Side-chain swaps in a minibinder against TusA

The target was the sulfur carrier protein TusA from Colwellia psychrerythraea.

Target sequence: MTTTIFQQTNHTLDAIGLRCPEPVMMVRMNIRKIASGETLLIKCDDPSTARDIPSFCRFMEHELLAKQTDTLPFLYVIKKN

The binder was a minibinder of 67 residues, which met the target with two helices.

Starting sequence: QSRREEIIENIALMLLVQRADRIASGAKIAAAPSEEERRRLERGTRERMAAAREMMRRLLRALRAAQ

This is the structural model for those sequences.
Amino acid sequence: MTTTIFQQTNHTLDAIGLRCPEPVMMVRMNIRKIASGETLLIKCDDPSTARDIPSFCRFMEHELLAKQTDTLPFLYVIKKN
Amino acid sequence: QSRREEIIENIALMLLVQRADRIASGAKIAAAPSEEERRRLERGTRERMAAAREMMRRLLRALRAAQ
Repeated sequence: MTTTIFQQTNHTLDAIGLRCPEPVMMVRMNIRKIASGETLLIKCDDPSTARDIPSFCRFMEHELLAKQTDTLPFLYVIKKN
Repeated sequence: QSRREEIIENIALMLLVQRADRIASGAKIAAAPSEEERRRLERGTRERMAAAREMMRRLLRALRAAQ
């Protein structure tokens, strides 16, 4: 069995139930607290995150390593640069 | 980075996200296939705008407190 990137992150943020702009603001708050090179898993269910999380990564120059939006909850993995 | 700079960056991110949401929502509402779907989309937009206004109010209060 192959361990996925979603199972091997340094930190996790539960943003299920939150709606735009709250999920991306929570991501911002959490990313500030982790070290460069560490990864954050985001769990959420707001469709706006498919737009907002990539925009956050571009805005803050972090790397979006993976996303899964096929089923709920949506999952994103961000690496802090 | 100072506390004021942090809050200003949060405001900038929120404005970026809000602008993107208005554009996407407007396009979806304009393309809605039915009145029922259009009303659903408009309701969702109003709810997100209310949350955004509350978040902005909190950020502006924090900025004033940080002097």

The site on TusA was mostly helical, with C20 and P21 contributed by a loop. Its nonpolar surface included P21, V24, M25, F56, F59 and M60. Alongside these lay the basic residues R28, R32 and R51, the acidic E22 and D52, and the small polar S48 and S55. All structures and binding changes described here were computed predictions, and none was measured in a laboratory.

1. The first step, G44R, put a long, charged side chain on helix 2 of the binder, where glycine had made no steady contact with the target. Predicted binding was essentially unchanged, and the starting design remained the current lead. The arginine found no steady partner either, probably because it lay too far from the site. A salt bridge appeared elsewhere, between binder E9 and target R32, without evident benefit.

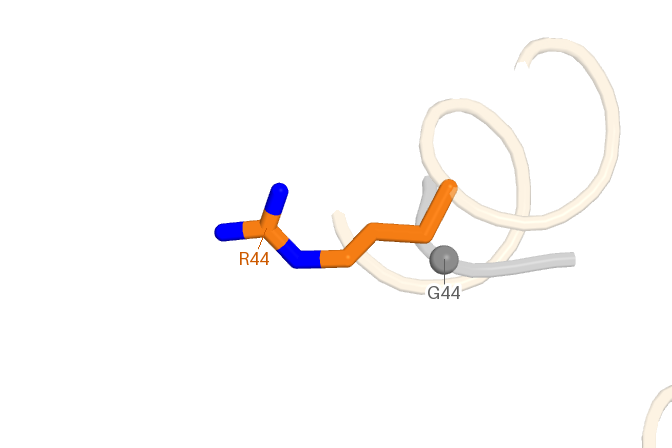
Binder swap G44R, with the old side chain in gray and the new one in orange; target residues, blue in the close-ups, are too distant to be drawn here. Throughout, dashed lines are the polar contacts of just the one model drawn; the text goes by what most predictions agree on, which may be fewer bonds.

2. L13M replaced a helix 1 leucine that rested against target M25, R28, F56 and F59. The variant was predicted to bind far more weakly and was set aside. It could not be placed on the target reliably, so its contacts were unknown. Methionine is also nonpolar, but its longer, unbranched chain may have fitted this space poorly.

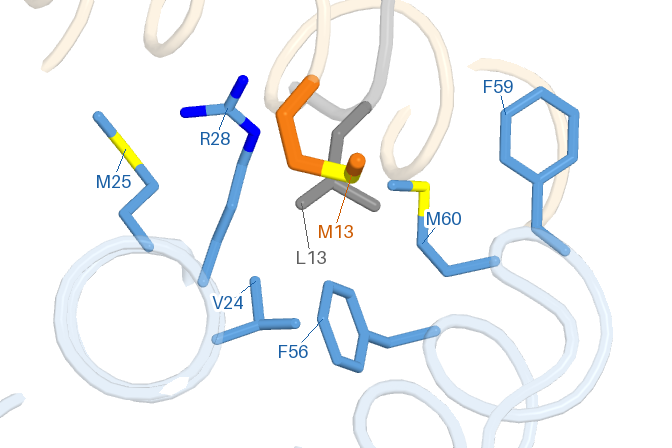
L13M on the binder, among target V24, M25, R28, F56, F59 and M60.

3. The swap L59M altered a helix 2 leucine that only grazed target M25. It came out level in the prediction and was not kept. The methionine grazed the same residue, while binder E6 gained a backbone hydrogen bond with target R28, and binder A52 and M55 lost their packing on target P21 and M25, respectively. A position so peripheral apparently demanded no exact shape.

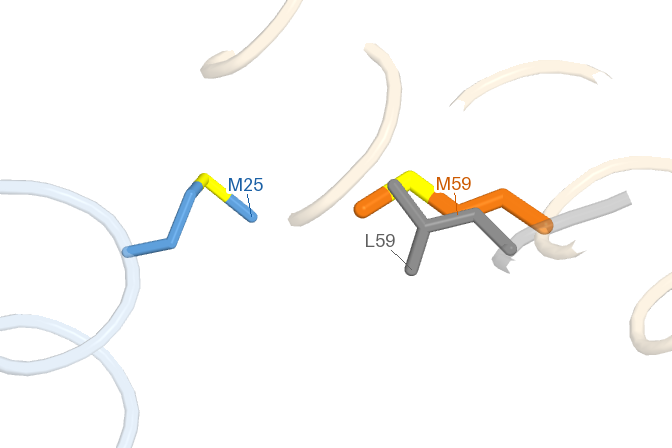
Binder swap L59M beside target M25.

4. In D21I, the residue replaced was a helix 1 aspartate that touched target C20 and formed a salt bridge with target R51. Predicted binding held about steady, leaving the current lead in place. Isoleucine kept the C20 contact but gave up the bridge. Binder I23 and N10 gained packing on target R51 and R28, respectively, while binder L13 and V17 lost some of theirs, so gains and losses may have cancelled.

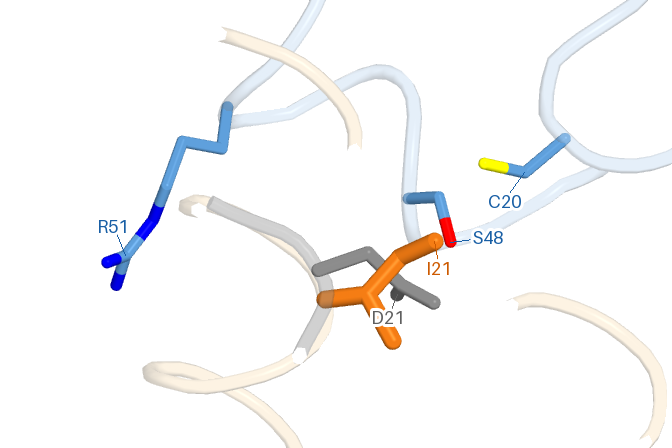
D21I on the binder, with target C20, S48 and R51.

5. Q1D changed the binder's first residue, a loop glutamine in marginal contact with target R28 and R32. This swap was predicted to weaken binding and was dropped. No dependable bound arrangement emerged. An acid near two arginines might have seemed favorable, and the contacts did not explain the loss.

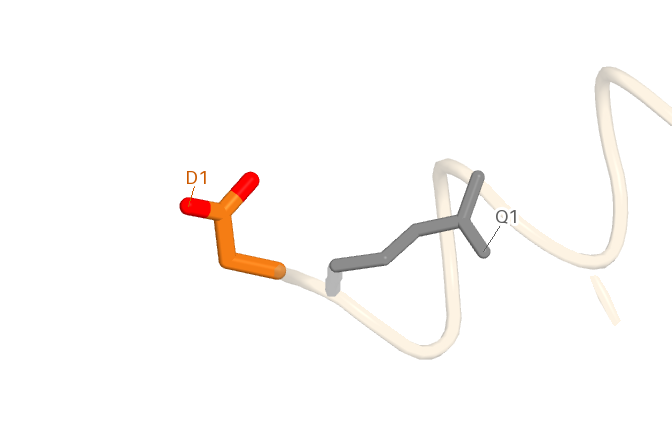
Binder swap Q1D, with the old binder laid onto the new pose and no target residue near enough to draw.

6. M55Y introduced an aromatic ring on helix 2, where methionine had lain against target E22 and M25. Predicted binding was far stronger, and the variant became the current lead. Tyrosine retained both contacts and also reached target P21, and binder R58 formed a salt bridge with target E22. Rings often stack well on proline, so broader packing and the new ion pair plausibly accounted for the gain. They seemed to outweigh some packing lost by binder V17 and D21 and the approach of binder R48 to the like-charged target R51.

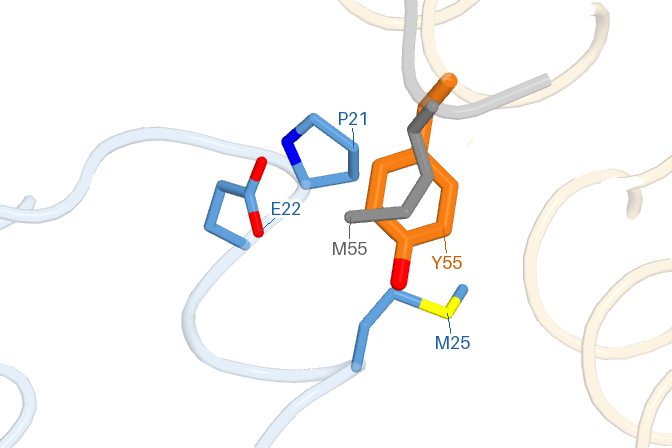
M55Y on the binder, next to target P21, E22 and M25.

7. The next step was L16H, at a helix 1 leucine that touched target S55 and F59. The design was predicted to bind much more tightly, so H16 was carried forward with Y55. Histidine preserved both contacts and added a hydrogen bond to the backbone of target S55, although binder A20 lost contact with target R51. The likely advantage was a ring that could lie against phenylalanine while also satisfying a polar backbone group.

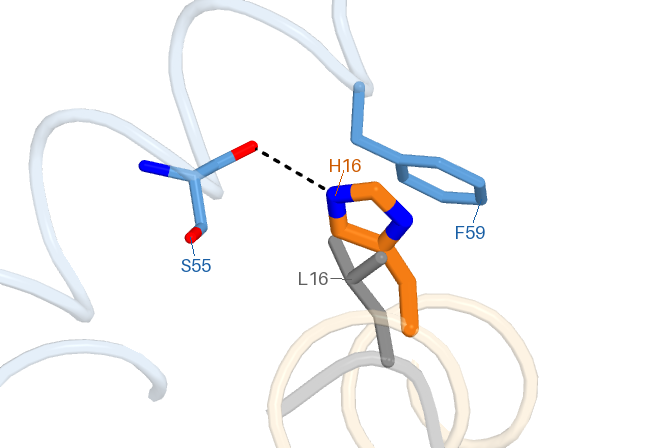
Binder swap L16H with target S55 and F59.

8. Y55G removed the binder side chain that spanned target P21, E22 and M25. The variant came out far behind the current lead in the prediction, and tyrosine stayed. Its position on the target was too uncertain to read contacts from. Loss of the ring's packing was the probable cause, perhaps compounded by the tendency of glycine to destabilize helices.

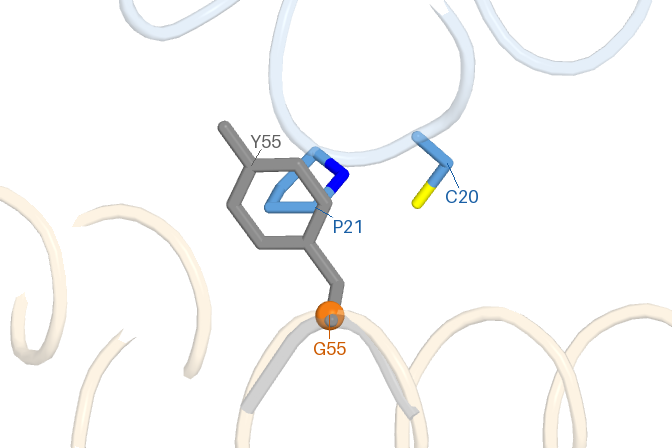
Y55G near target C20 and P21, with the old binder laid onto the new pose.

9. R58E reversed the charge of the helix 2 arginine that paired with target E22. Predicted binding was much weaker, and the swap was discarded. Although no trustworthy pose was obtained, the chemistry suggested that an attraction to E22 had turned into repulsion between two acids.

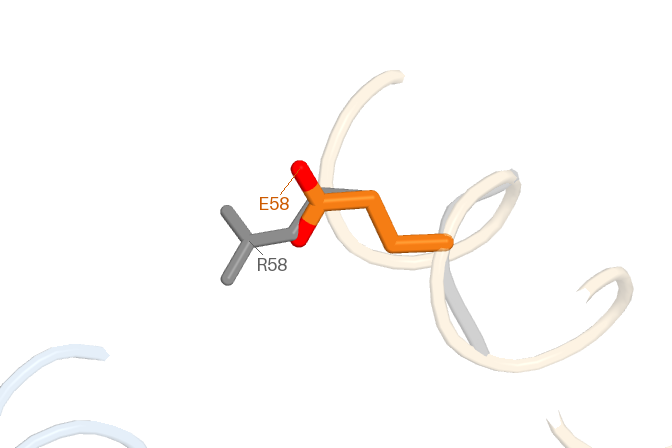
R58E, with the old binder laid onto the new pose and no target residue within drawing distance.

10. L13T placed a smaller, partly polar residue where the binder's leucine contacted target M25, R28, F56 and F59. The prediction showed no appreciable change, and leucine was retained. Threonine held all of those contacts except F59. Elsewhere, binder Q1 and E9 gained packing on target R32 and R28, respectively, while binder E6 lost its salt bridge and H16 its packing on target S55. Set beside L13M, this suggested that a compact, branched shape mattered more here than hydrophobicity alone, though the two swaps were made in different leads.

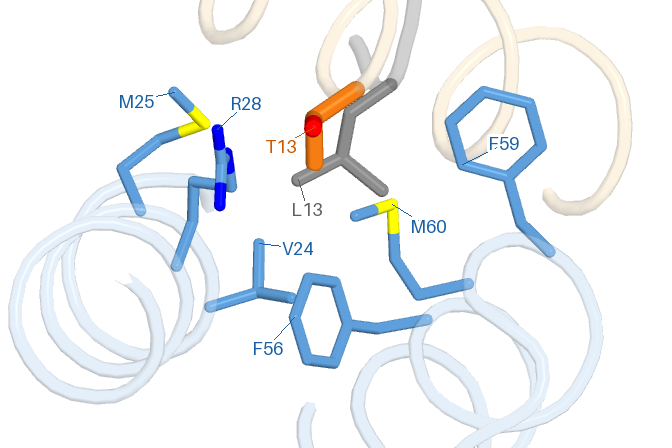
L13T on the binder, among target V24, M25, R28, F56, F59 and M60.

11. With A51G, helix 2 lost a methyl group that had lightly brushed target C20 and P21. The variant was predicted to bind about as tightly as the current lead and was not adopted. Glycine stayed at the margin of the same two residues, implying that the methyl had contributed little. Binder A24 gained contact with target R51, possibly offset by like charges drawing together, binder D21 with target D52 and binder K28 with target R51.

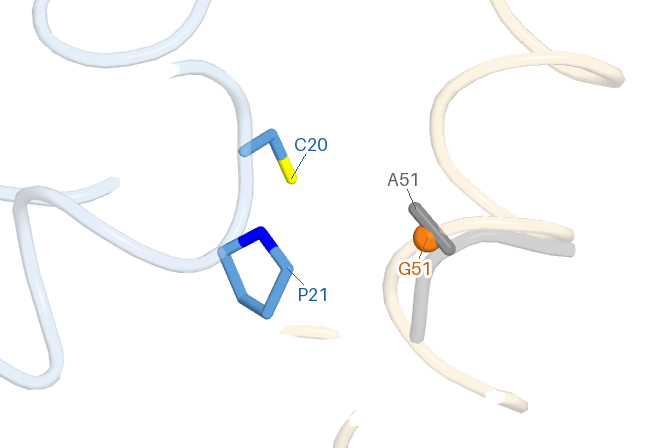
Binder swap A51G beside target C20 and P21.

12. Y55S exchanged the binder tyrosine covering target P21, E22 and M25 for a small residue that also bears a hydroxyl. It was predicted to weaken binding greatly and was not kept. The bound arrangement was again uncertain. Since serine and glycine both fared poorly, and methionine had ranked well below tyrosine, the position appeared to depend on the broad surface of the ring.

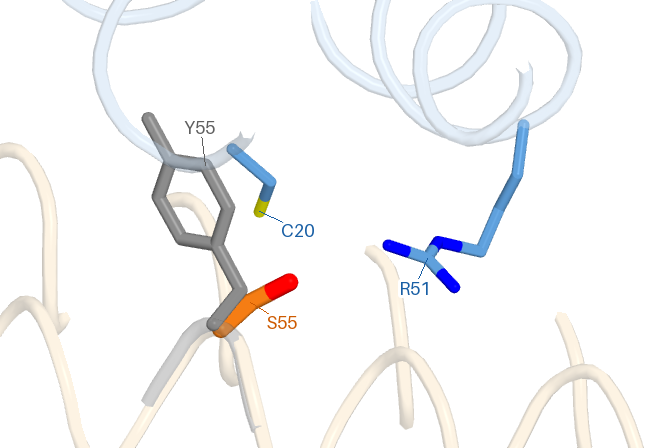
Y55S with target C20 and R51, the old binder laid onto the new pose.

13. A12P changed an alanine within helix 1 that sat against target F59. In the prediction it came out far behind, and alanine remained. Proline made only glancing contact with F59, and binder V17 parted from target D52, although binder Q1 gained contact with target R32. Proline lacks the amide hydrogen needed for helical hydrogen bonding, so it probably distorted the helix that bore most of the interface.

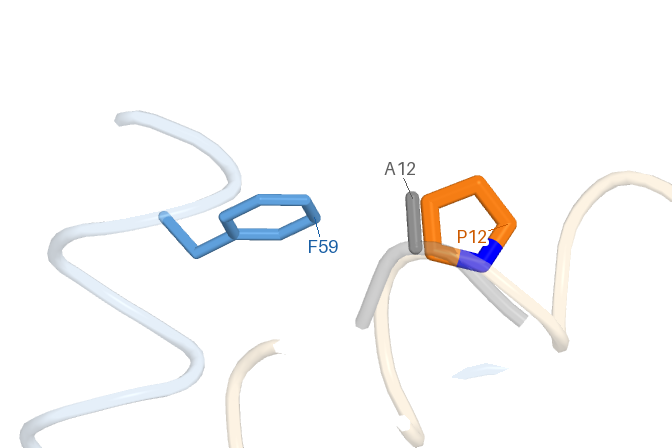
A12P on the binder, next to target F59.

14. The swap N10D put a negative charge on a helix 1 residue that had touched target M25 and hydrogen-bonded to target R28. The variant was predicted to bind slightly more tightly and became the current lead. Aspartate kept the M25 contact and formed salt bridges with both R28 and R32 of the target. The gain may have been small because a hydrogen bond had already been present, and because charged groups pay a price for shedding water.

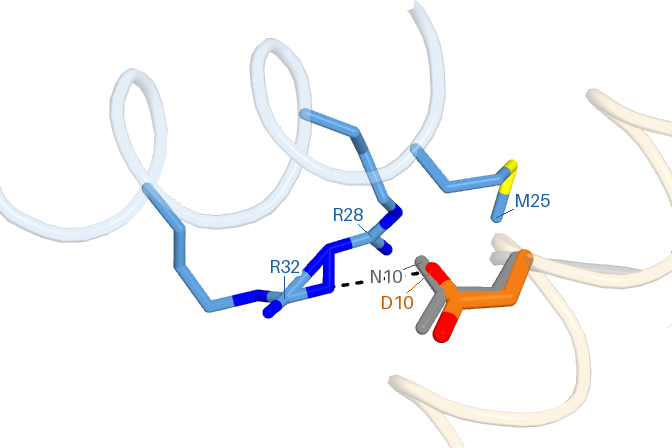
Binder swap N10D with target M25, R28 and R32.

15. E6Q neutralized a helix 1 glutamate that lay along target R32 and formed a salt bridge with it. Predicted binding scarcely moved, and the current lead kept its glutamate. Glutamine maintained the packing without the bridge. That ion pair seemed dispensable, perhaps because binder D10 now also engaged R32.

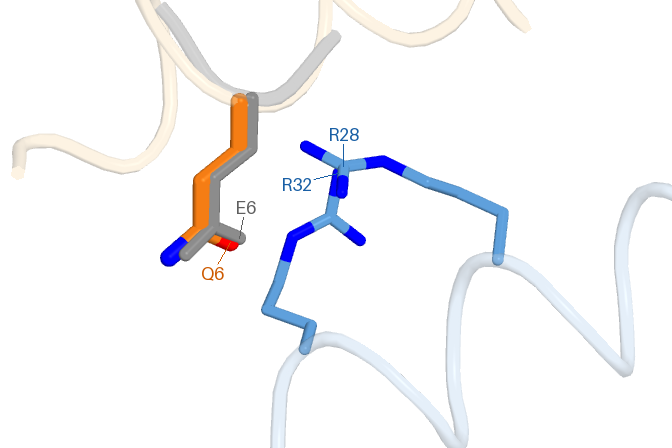
E6Q on the binder, near target R28 and R32.

16. R58Y put an aromatic residue in place of the binder arginine bridged to target E22. The design was predicted to bind far more weakly, and arginine was retained. Tyrosine made no steady target contact, and binder E6 lost its bridge to target R32, while binder V17 regained contact with target V24. Together with R58E, this suggested that losing the positive partner for E22 was costly even without added repulsion.

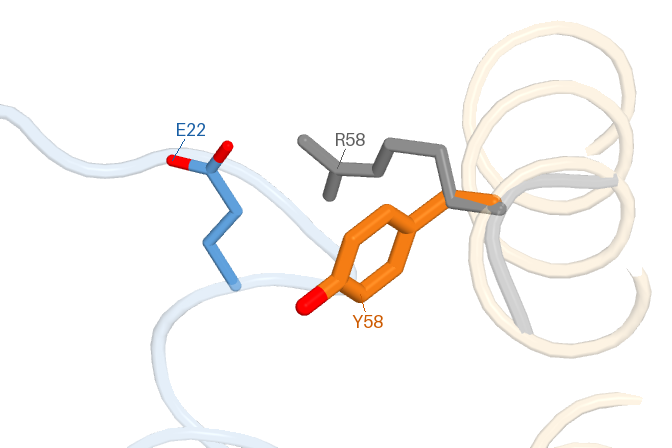
Binder swap R58Y beside target E22.

The best design overall was the lead from step 14, which carried M55Y/L16H/N10D. It was predicted to bind far more tightly than the starting design, and its interface was modelled with confidence.

Final sequence: QSRREEIIEDIALMLHVQRADRIASGAKIAAAPSEEERRRLERGTRERMAAAREYMRRLLRALRAAQ

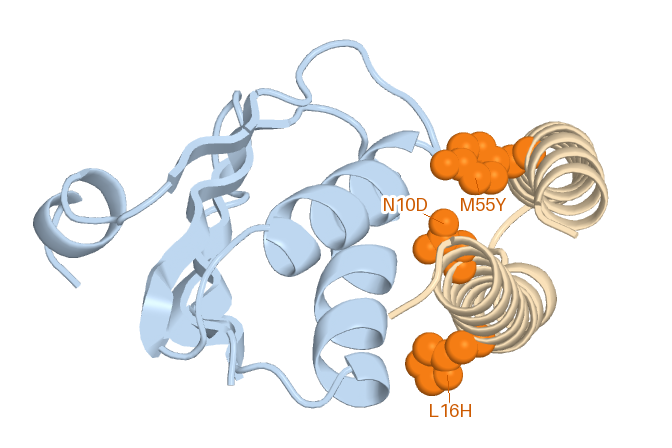
The whole final complex, with the target in pale blue, the binder in pale orange and the side chains changed by N10D/L16H/M55Y as orange spheres.

On binder helix 2, the predictions favored a tyrosine ring at position 55 to cover target P21, E22 and M25, and an arginine at 58 to pair with target E22. On helix 1, they favored histidine at 16, touching target F59 and hydrogen-bonding to the backbone of target S55, and more modestly aspartate at 10, facing target R28 and R32. Binder position 13 suited a compact, branched residue, leucine or threonine, against target M25, R28 and F56. Binder E9, M14, V17 and R48 also contacted the target but were never varied.

The predictions disfavored small residues at binder position 55, an acid or tyrosine at 58, methionine at 13, proline at 12 and, for unclear reasons, aspartate at 1. They were largely indifferent to the swaps tried at the outlying positions 44, 51 and 59, and to those that removed the salt bridges of binder E6 and D21. Of the ion pairs disrupted, the one with target E22 appeared most worth preserving.